# Designing a minibinder against ribosomal protein bL21

The target is large ribosomal subunit protein bL21.

Target sequence: MFAVIEANGKQIRVQEGDVLRLDRVTGGADQEVVFDRVLFAHDGNDFLAGSPLVQNATVTARILRQAKGRKVMVFHYKPKKRIRKRYGHRQPVTELRIEKIALS

Starting binder sequence: GEDDEDDEVVVKILIKVSKLLKAVAKSGLKGDKKAKKEVIKEAKKEVRKEVKNPEALEELVEEVVDAFFKNQ

This is the structural model for those sequences.
């Protein structure tokens, strides 16, 4: 069983038990999140395709943690130059576990 | 919305992929690595016909095919 959801402008294949890393999803650790934009699924026997959304389909996930992406530092290779500035910033990243795909 | 248009293209491609996967299953080839590679190759051709920047959708299609072949 798997589904393809749309979240944060991206289409993502998910299966129960998967761990996803998504850009900023509001909520605290252990909080349930429901994704209701399901585009496509396979229930083990049949494919379900949306128009564009599969009706009555949801994916339930649980936030594992709120994290920051890696900070990207750009170093000049010239000797004696200090790092001029800290490039980038950590992108907010939410780590979730997919707990249930409900296809009805 | 512009995102709705992208979703429609994604579903269109996934419907085509599902037809390829059904044919593999009917032929008894769901365990066949060569059949898996052939489905991926054909699906990527379909993606390139539909979108200018195919990399993300090709990756999605590959993941969908992988999930299908993994679920015996």
């Amino acid at each position: 069983m798997f589904a393809v959801i749309e979240a944060n402008g991206k289409q993502i294949r998910v299966q129960e038990g998967d761990v996803l890393r998504l850009d900023r999803v509001t909520g605290g650790a252990d909080q349930e999140v429901v994704f209701d934009r399901v585009l496509f699924a396979h229930d083990g026997n049949d494919f379900l395709a949306g128009s564009p959304l599969v009706q009555n389909a949801t994916v339930t996930a649980r936030i594992l943690r709120q994290a920051k992406g890696r900070k990207v530092m750009v170093f000049h290779y010239k000797p004696k130059k200090r790092i001029r500035k800290r490039y980038g910033h950590r992108q907010p990243v939410t780590e979730l576990r997919i707990e249930k795909i409900a296809l009805s | 919305g512009e995102d709705d248009e992208d979703d429609e293209v994604v579903v269109k491609i996934l419907i085509k992929v599902s037809k390829l996967l059904k044919a593999v299953a009917k032929s008894g080839l769901k365990g066949d690595k060569k059949a898996k590679k052939e489905v991926i190759k054909e699906a990527k051709k379909e993606v390139r016909k539909e979108v200018k920047n195919p990399e993300a959708l090709e990756e999605l299609v590959e993941e969908v095919v992988d999930a299908f072949f993994k679920n015996q």

All structures and outcomes here come from computational prediction, and none was measured in an assay.

## Helices 1 and 3 against the target's strands

The first variant was L14Q/E63I. In the starting binder, L14 on helix 1 packed against the target's V4 and F40, and E63 on helix 3 lay against the target's R13. Compared with the start, the variant was predicted to bind far more weakly. No reliable pose emerged, but a polar amide would plausibly suit V4 and F40 poorly, and isoleucine offered no charge to complement R13.

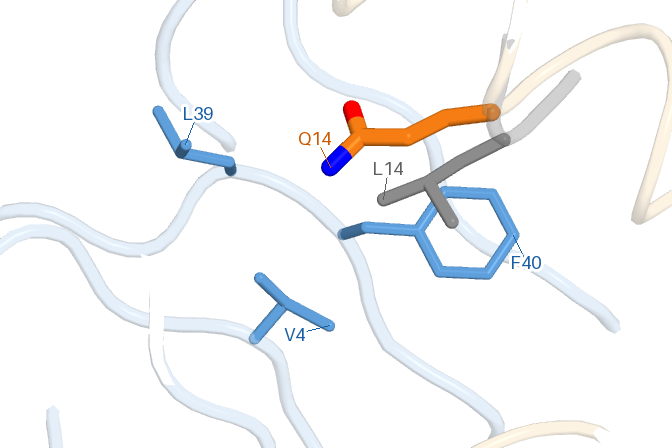
L14Q overlaid on the earlier pose near target V4, L39 and F40, with the old side chain gray, the new one orange and target residues blue. Here and below, any dashes link polar atoms that lie close in one sampled model; the text follows the consensus of the predictions, so the two can differ.

E8D/L60V came next. The binder's E8 only grazed target P52, whereas L60 rested on target V4, Q11, I12 and R13. For predicted binding, the pair was very harmful. The complex could not be modelled with confidence, and the shortening of the well-embedded L60 seemed the likelier cause.

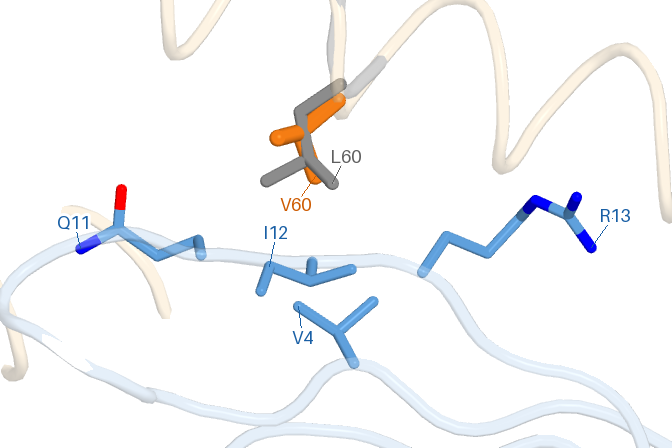
L60V beside target V4, Q11, I12 and R13.

L14Y/F68I changed the leucine facing target V4 and F40, along with a helix 3 phenylalanine that packed on target H42 and F47. These mutations made the binder much worse in the prediction, leaving its placement uncertain. Tyrosine may have crowded the space at position 14, while isoleucine gave up an aromatic face at 68.

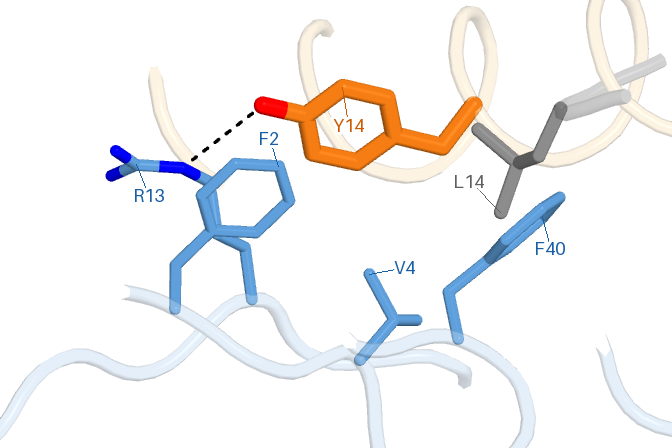
L14Y among target F2, V4, R13 and F40.

In L14V/A67Y, the same leucine was shortened, and an alanine touching target F2 was enlarged. The computed result was a major setback, without a dependable pose. Valine might not have reached the target's V4 and F40, although the tyrosine could also have been responsible.

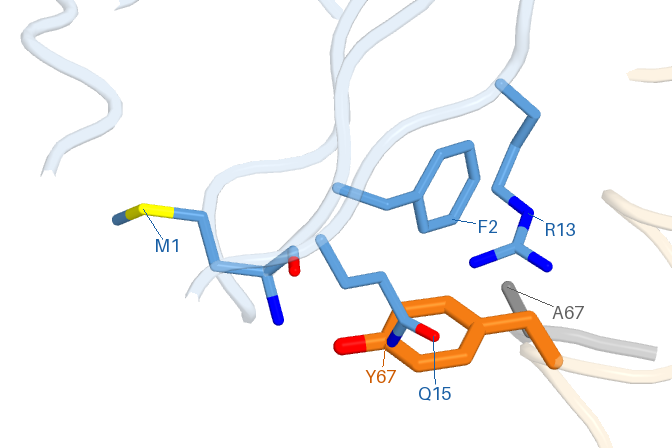
A67Y overlaid on the earlier pose near target M1, F2, R13 and Q15.

L14F/L60V/A67R replaced both leucines that met target V4, as well as the alanine on target F2. Afterward, the binder was expected to hold the target far more loosely, and the model settled on no clear arrangement. Reshaping both leucines probably spoiled their shared packing, and R67 may have brought a like charge near target R13. The starting binder remained the working design.

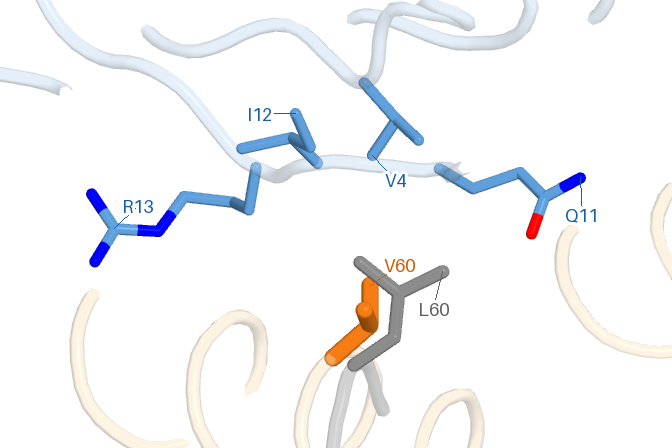
L60V overlaid on the earlier pose beside target V4, Q11, I12 and R13.

## The two ends of the binder

D4Q/F68W altered a loop aspartate that formed a salt bridge with target R37, and the phenylalanine on target H42 and F47. This variant was predicted to bind better and became the working design. Q4 merely brushed the target's G9 and K10, W68 kept the phenylalanine's partners, and the binder's E63 gained a salt bridge to target R13. The broader ring may have covered H42 and F47 more fully, but neither mutation was tested alone.

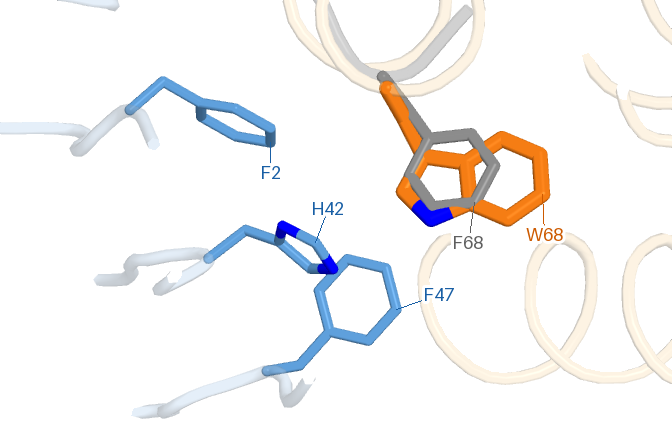
F68W beside target F2, H42 and F47.

E8A/A67Q/N71E was built on that design. The binder's E8 had skimmed target P52, A67 had packed on target F2, and N71 had lightly touched target M1, F2 and Q15. Against the working design, the variant bound more tightly in the model, so all three mutations were carried forward.

A8 stayed marginal. Q67 packed on the target's F2 and R13 and hydrogen-bonded to its R13 and Q15, while E71 packed on target M1 and hydrogen-bonded to its backbone. Longer polar side chains apparently suited this edge, where hydrogen-bonding groups lie beside an aromatic ring, though the credit could not be divided.

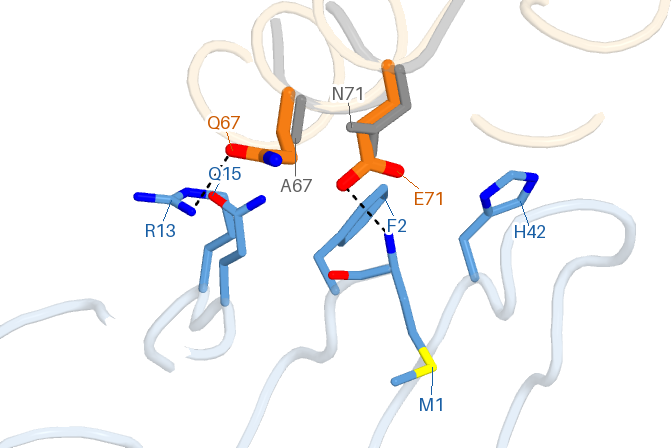
A67Q and N71E near target M1, F2, R13, Q15 and H42.

## Along helix 1 and the neighboring face of helix 3

L21F/L60V/V64I changed three nonpolar contacts: L21 on target F47, L60 on target V4 and Q11 through R13, and V64 on target F2. The combination was highly detrimental to predicted binding and yielded no trustworthy pose. Added bulk at 21 and 64 evidently did not make up for a shorter residue at 60, and may have done harm itself.

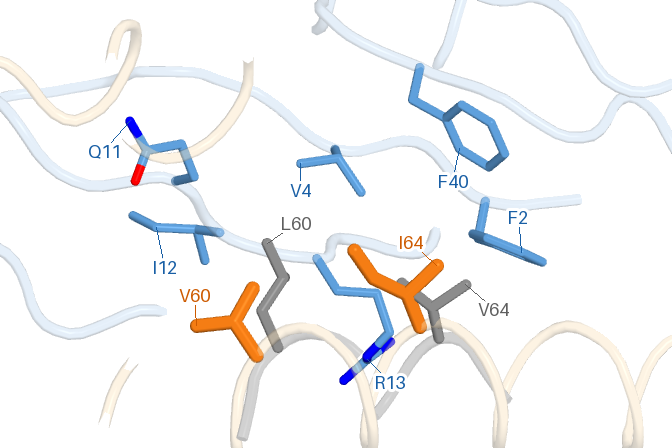
L60V and V64I overlaid on the earlier pose near target F2, V4, Q11, I12, R13 and F40.

E5R/D7R/A8L reworked the start of the binder. E5 had made a backbone hydrogen bond to target Q11, and A8 had barely reached target P52. D7 had packed on target E6 and L39, hydrogen-bonded to Q11 and paired with R37, despite sharing the charge of E6. The mutations left predicted binding about the same and were not kept.

R5 made no lasting contact, and L8 packed on target P52. R7 lay on the target's L39 and P52 and formed a salt bridge with its E6, but now sat near the like-charged R37. With an acid and a base both nearby, reversing the charge probably traded one attraction and repulsion for another.

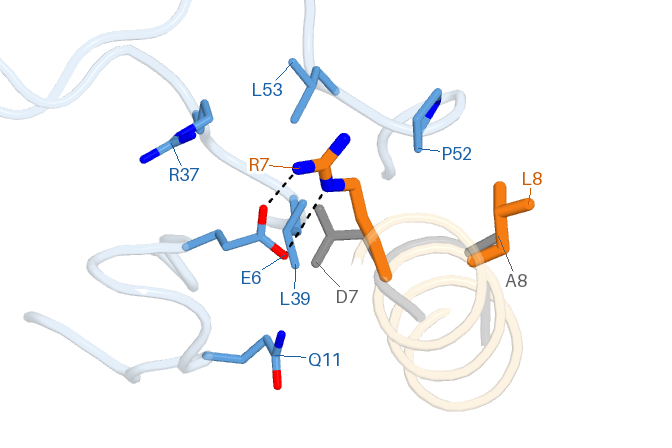
D7R and A8L near target E6, Q11, R37, L39 and P52.

L14F/S18W/V64E mutated the binder residues lying on target V4 and F40, on F40 and F47, and on F2, respectively. The prediction amounted to a severe setback, with no credible docking. Two large rings a helical turn apart may have overfilled the space over target F40, and glutamate put a charge against target F2.

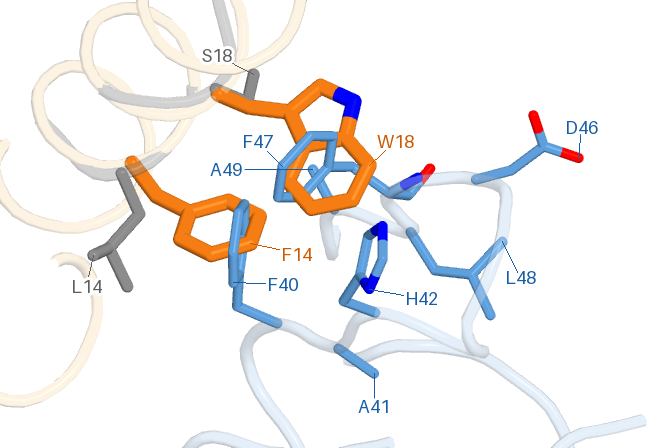
S18W and L14F overlaid on the earlier pose near target F40, H42, F47 and A49.

E5D/V11A/I15A trimmed the loop residue bonded to target Q11, the valine on target L39 and P52, and the isoleucine on target A49. The binder was expected to hold on about as tightly as before, and the working design stood. D5 had no steady partner, A11 retained only target P52, and A15 just grazed target F40 and A49. The binder's V10 picked up target L39, which may have compensated, although E63 and E71 lost some packing.

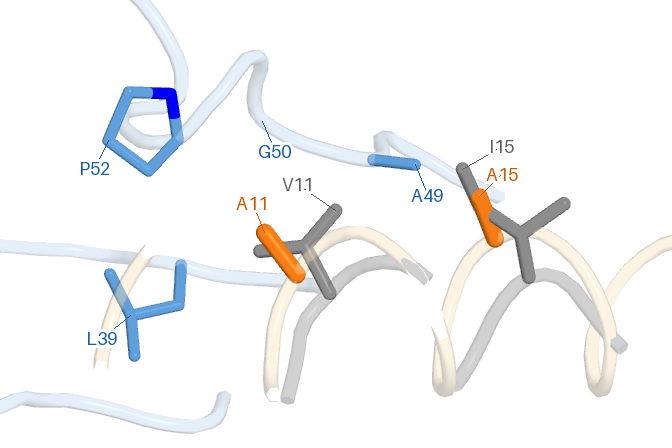
V11A and I15A near target L39, A49, G50 and P52.

## Helix 3 and the surroundings of target R13 and F47

A8L/L60V/Q67E changed the alanine near target P52, the leucine spanning target V4 and Q11 through R13, and the glutamine bonded to target R13 and Q15. The variant was predicted to bind worse. L8 packed on P52, but V60 reached only V4 and Q11, and E67 kept F2 and its bond to Q15 while losing R13. The binder's D7 also lost its bond to target Q11. Thinner contact around target I12 and R13 was a plausible cause, consistent with the other L60V variants.

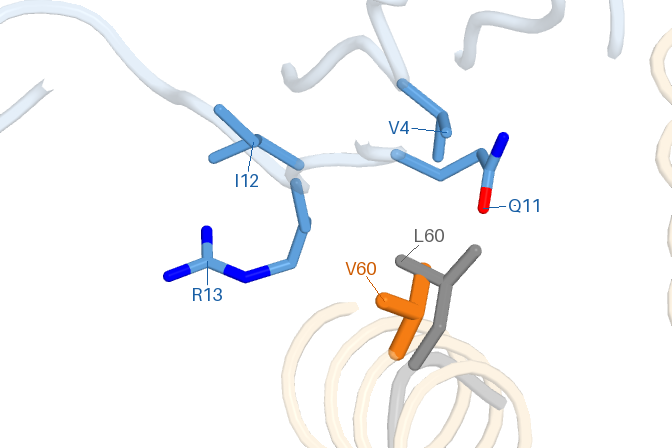
L60V against target V4, Q11, I12 and R13.

K22R/Q67Y replaced a lysine lying on target F47 and the glutamine that engaged target F2, R13 and Q15. Relative to the working design, modelled binding was weaker. R22 stayed on F47. Y67 packed on target M1, F2 and Q15 and bonded to the M1 backbone, but lacked the glutamine's hydrogen bonds. The binder's L60 also lost target Q11 and I12, suggesting that the ring had shifted helix 3.

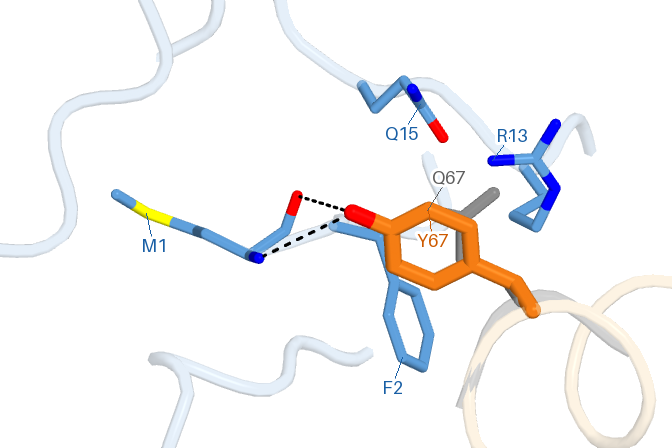
Q67Y beside target M1, F2, R13 and Q15.

S18A/E63D/E71D shortened the serine on target F40 and F47, the glutamate paired with target R13, and the glutamate bonded to target M1. For predicted binding, these changes were inconsequential, and they were not adopted. A18 kept both phenylalanines and D63 kept the salt bridge, while D71 only brushed target M1, F2 and Q15. The serine hydroxyl and the bond to M1 therefore appeared dispensable.

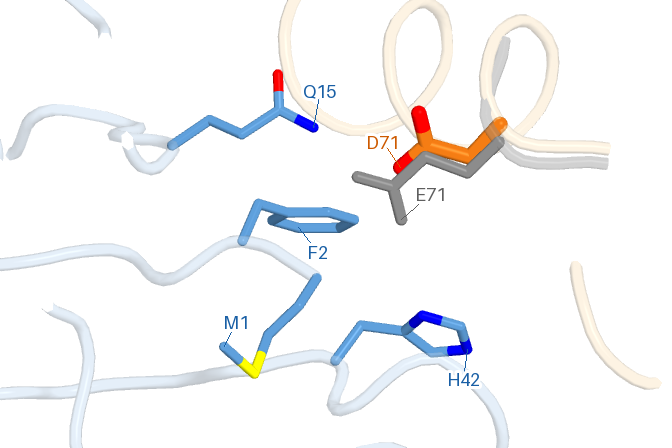
E71D near target M1, F2, Q15 and H42.

L60Y/E63D changed the leucine on target V4 and Q11 through R13, together with the acid paired with R13. It made the binder far worse in the model, and no convincing complex formed. Since D63 had been tolerated in the preceding variant, suspicion fell on tyrosine, probably too bulky for the leucine's site.

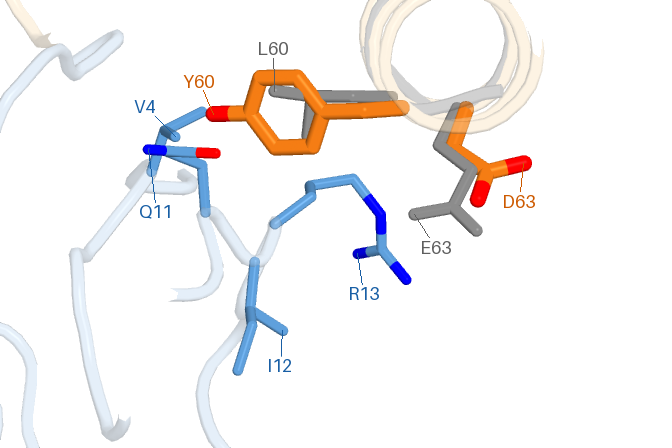
L60Y and E63D overlaid on the earlier pose near target V4, Q11, I12 and R13.

E63Q/V64W neutralized the partner of target R13 and enlarged the valine on target F2. The predicted outcome was a large setback, with the binding mode unresolved. Glutamine could not form the salt bridge, and tryptophan may have wedged helix 3 away from the target.

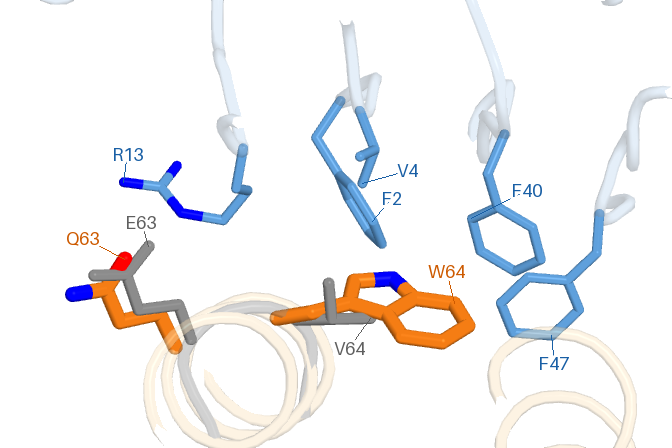
V64W and E63Q overlaid on the earlier pose near target F2, V4, R13, F40 and F47.

I15V/S18F/Q67H replaced the isoleucine on target A49, the serine on target F40 and F47, and the glutamine bonded to target R13 and Q15. The binder was predicted to hold on much more loosely than the working design. V15 moved to target F47, F18 touched target F2, F40, H42 and F47, and H67 packed on F2 and Q15 without hydrogen bonds. Meanwhile the binder's L21 lost target F47, and L60 lost target Q11 and I12. The new phenylalanine may have gained its contacts by propping the helices out of position.

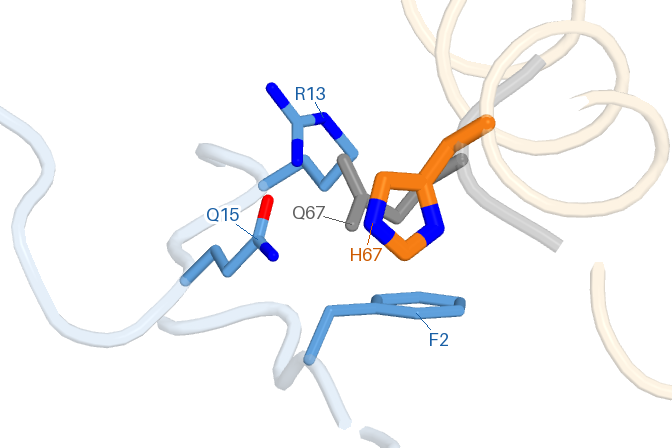
Q67H beside target F2, R13 and Q15.

## What the bL21 surface asks of a binder

The best design overall was D4Q/E8A/A67Q/F68W/N71E, which had a confidently modelled interface and was predicted to bind better than the start.

Final binder sequence: GEDQEDDAVVVKILIKVSKLLKAVAKSGLKGDKKAKKEVIKEAKKEVRKEVKNPEALEELVEEVVDQWFKEQ

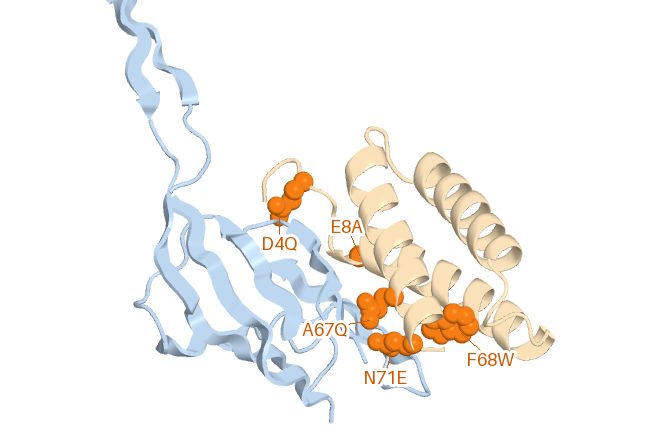
The final complex, with the target pale blue, the binder pale orange and side chains that differ from the start as orange spheres.

The predictions favored a closely fitted nonpolar center: leucine at binder position 14 over target V4 and F40, leucine at 60 across target V4 and Q11 through R13, and valine at 64 on target F2. Every variant that changed one of these fared worse, although each carried other mutations too. Position 18 did best as a small residue, serine or alanine, against target F40 and F47.

Around that center, the predictions favored tryptophan at binder position 68 on target H42 and F47, an acid at 63 facing target R13, and glutamine at 67 bonding to target R13 and Q15. Binder positions 5, 7, 8, 11, 15 and 71 were more forgiving in the combinations tried. The changes to avoid were aromatic rings at 14, 18, 60, 64 or 67, shortening either central leucine, and polar replacements at 14 or 64.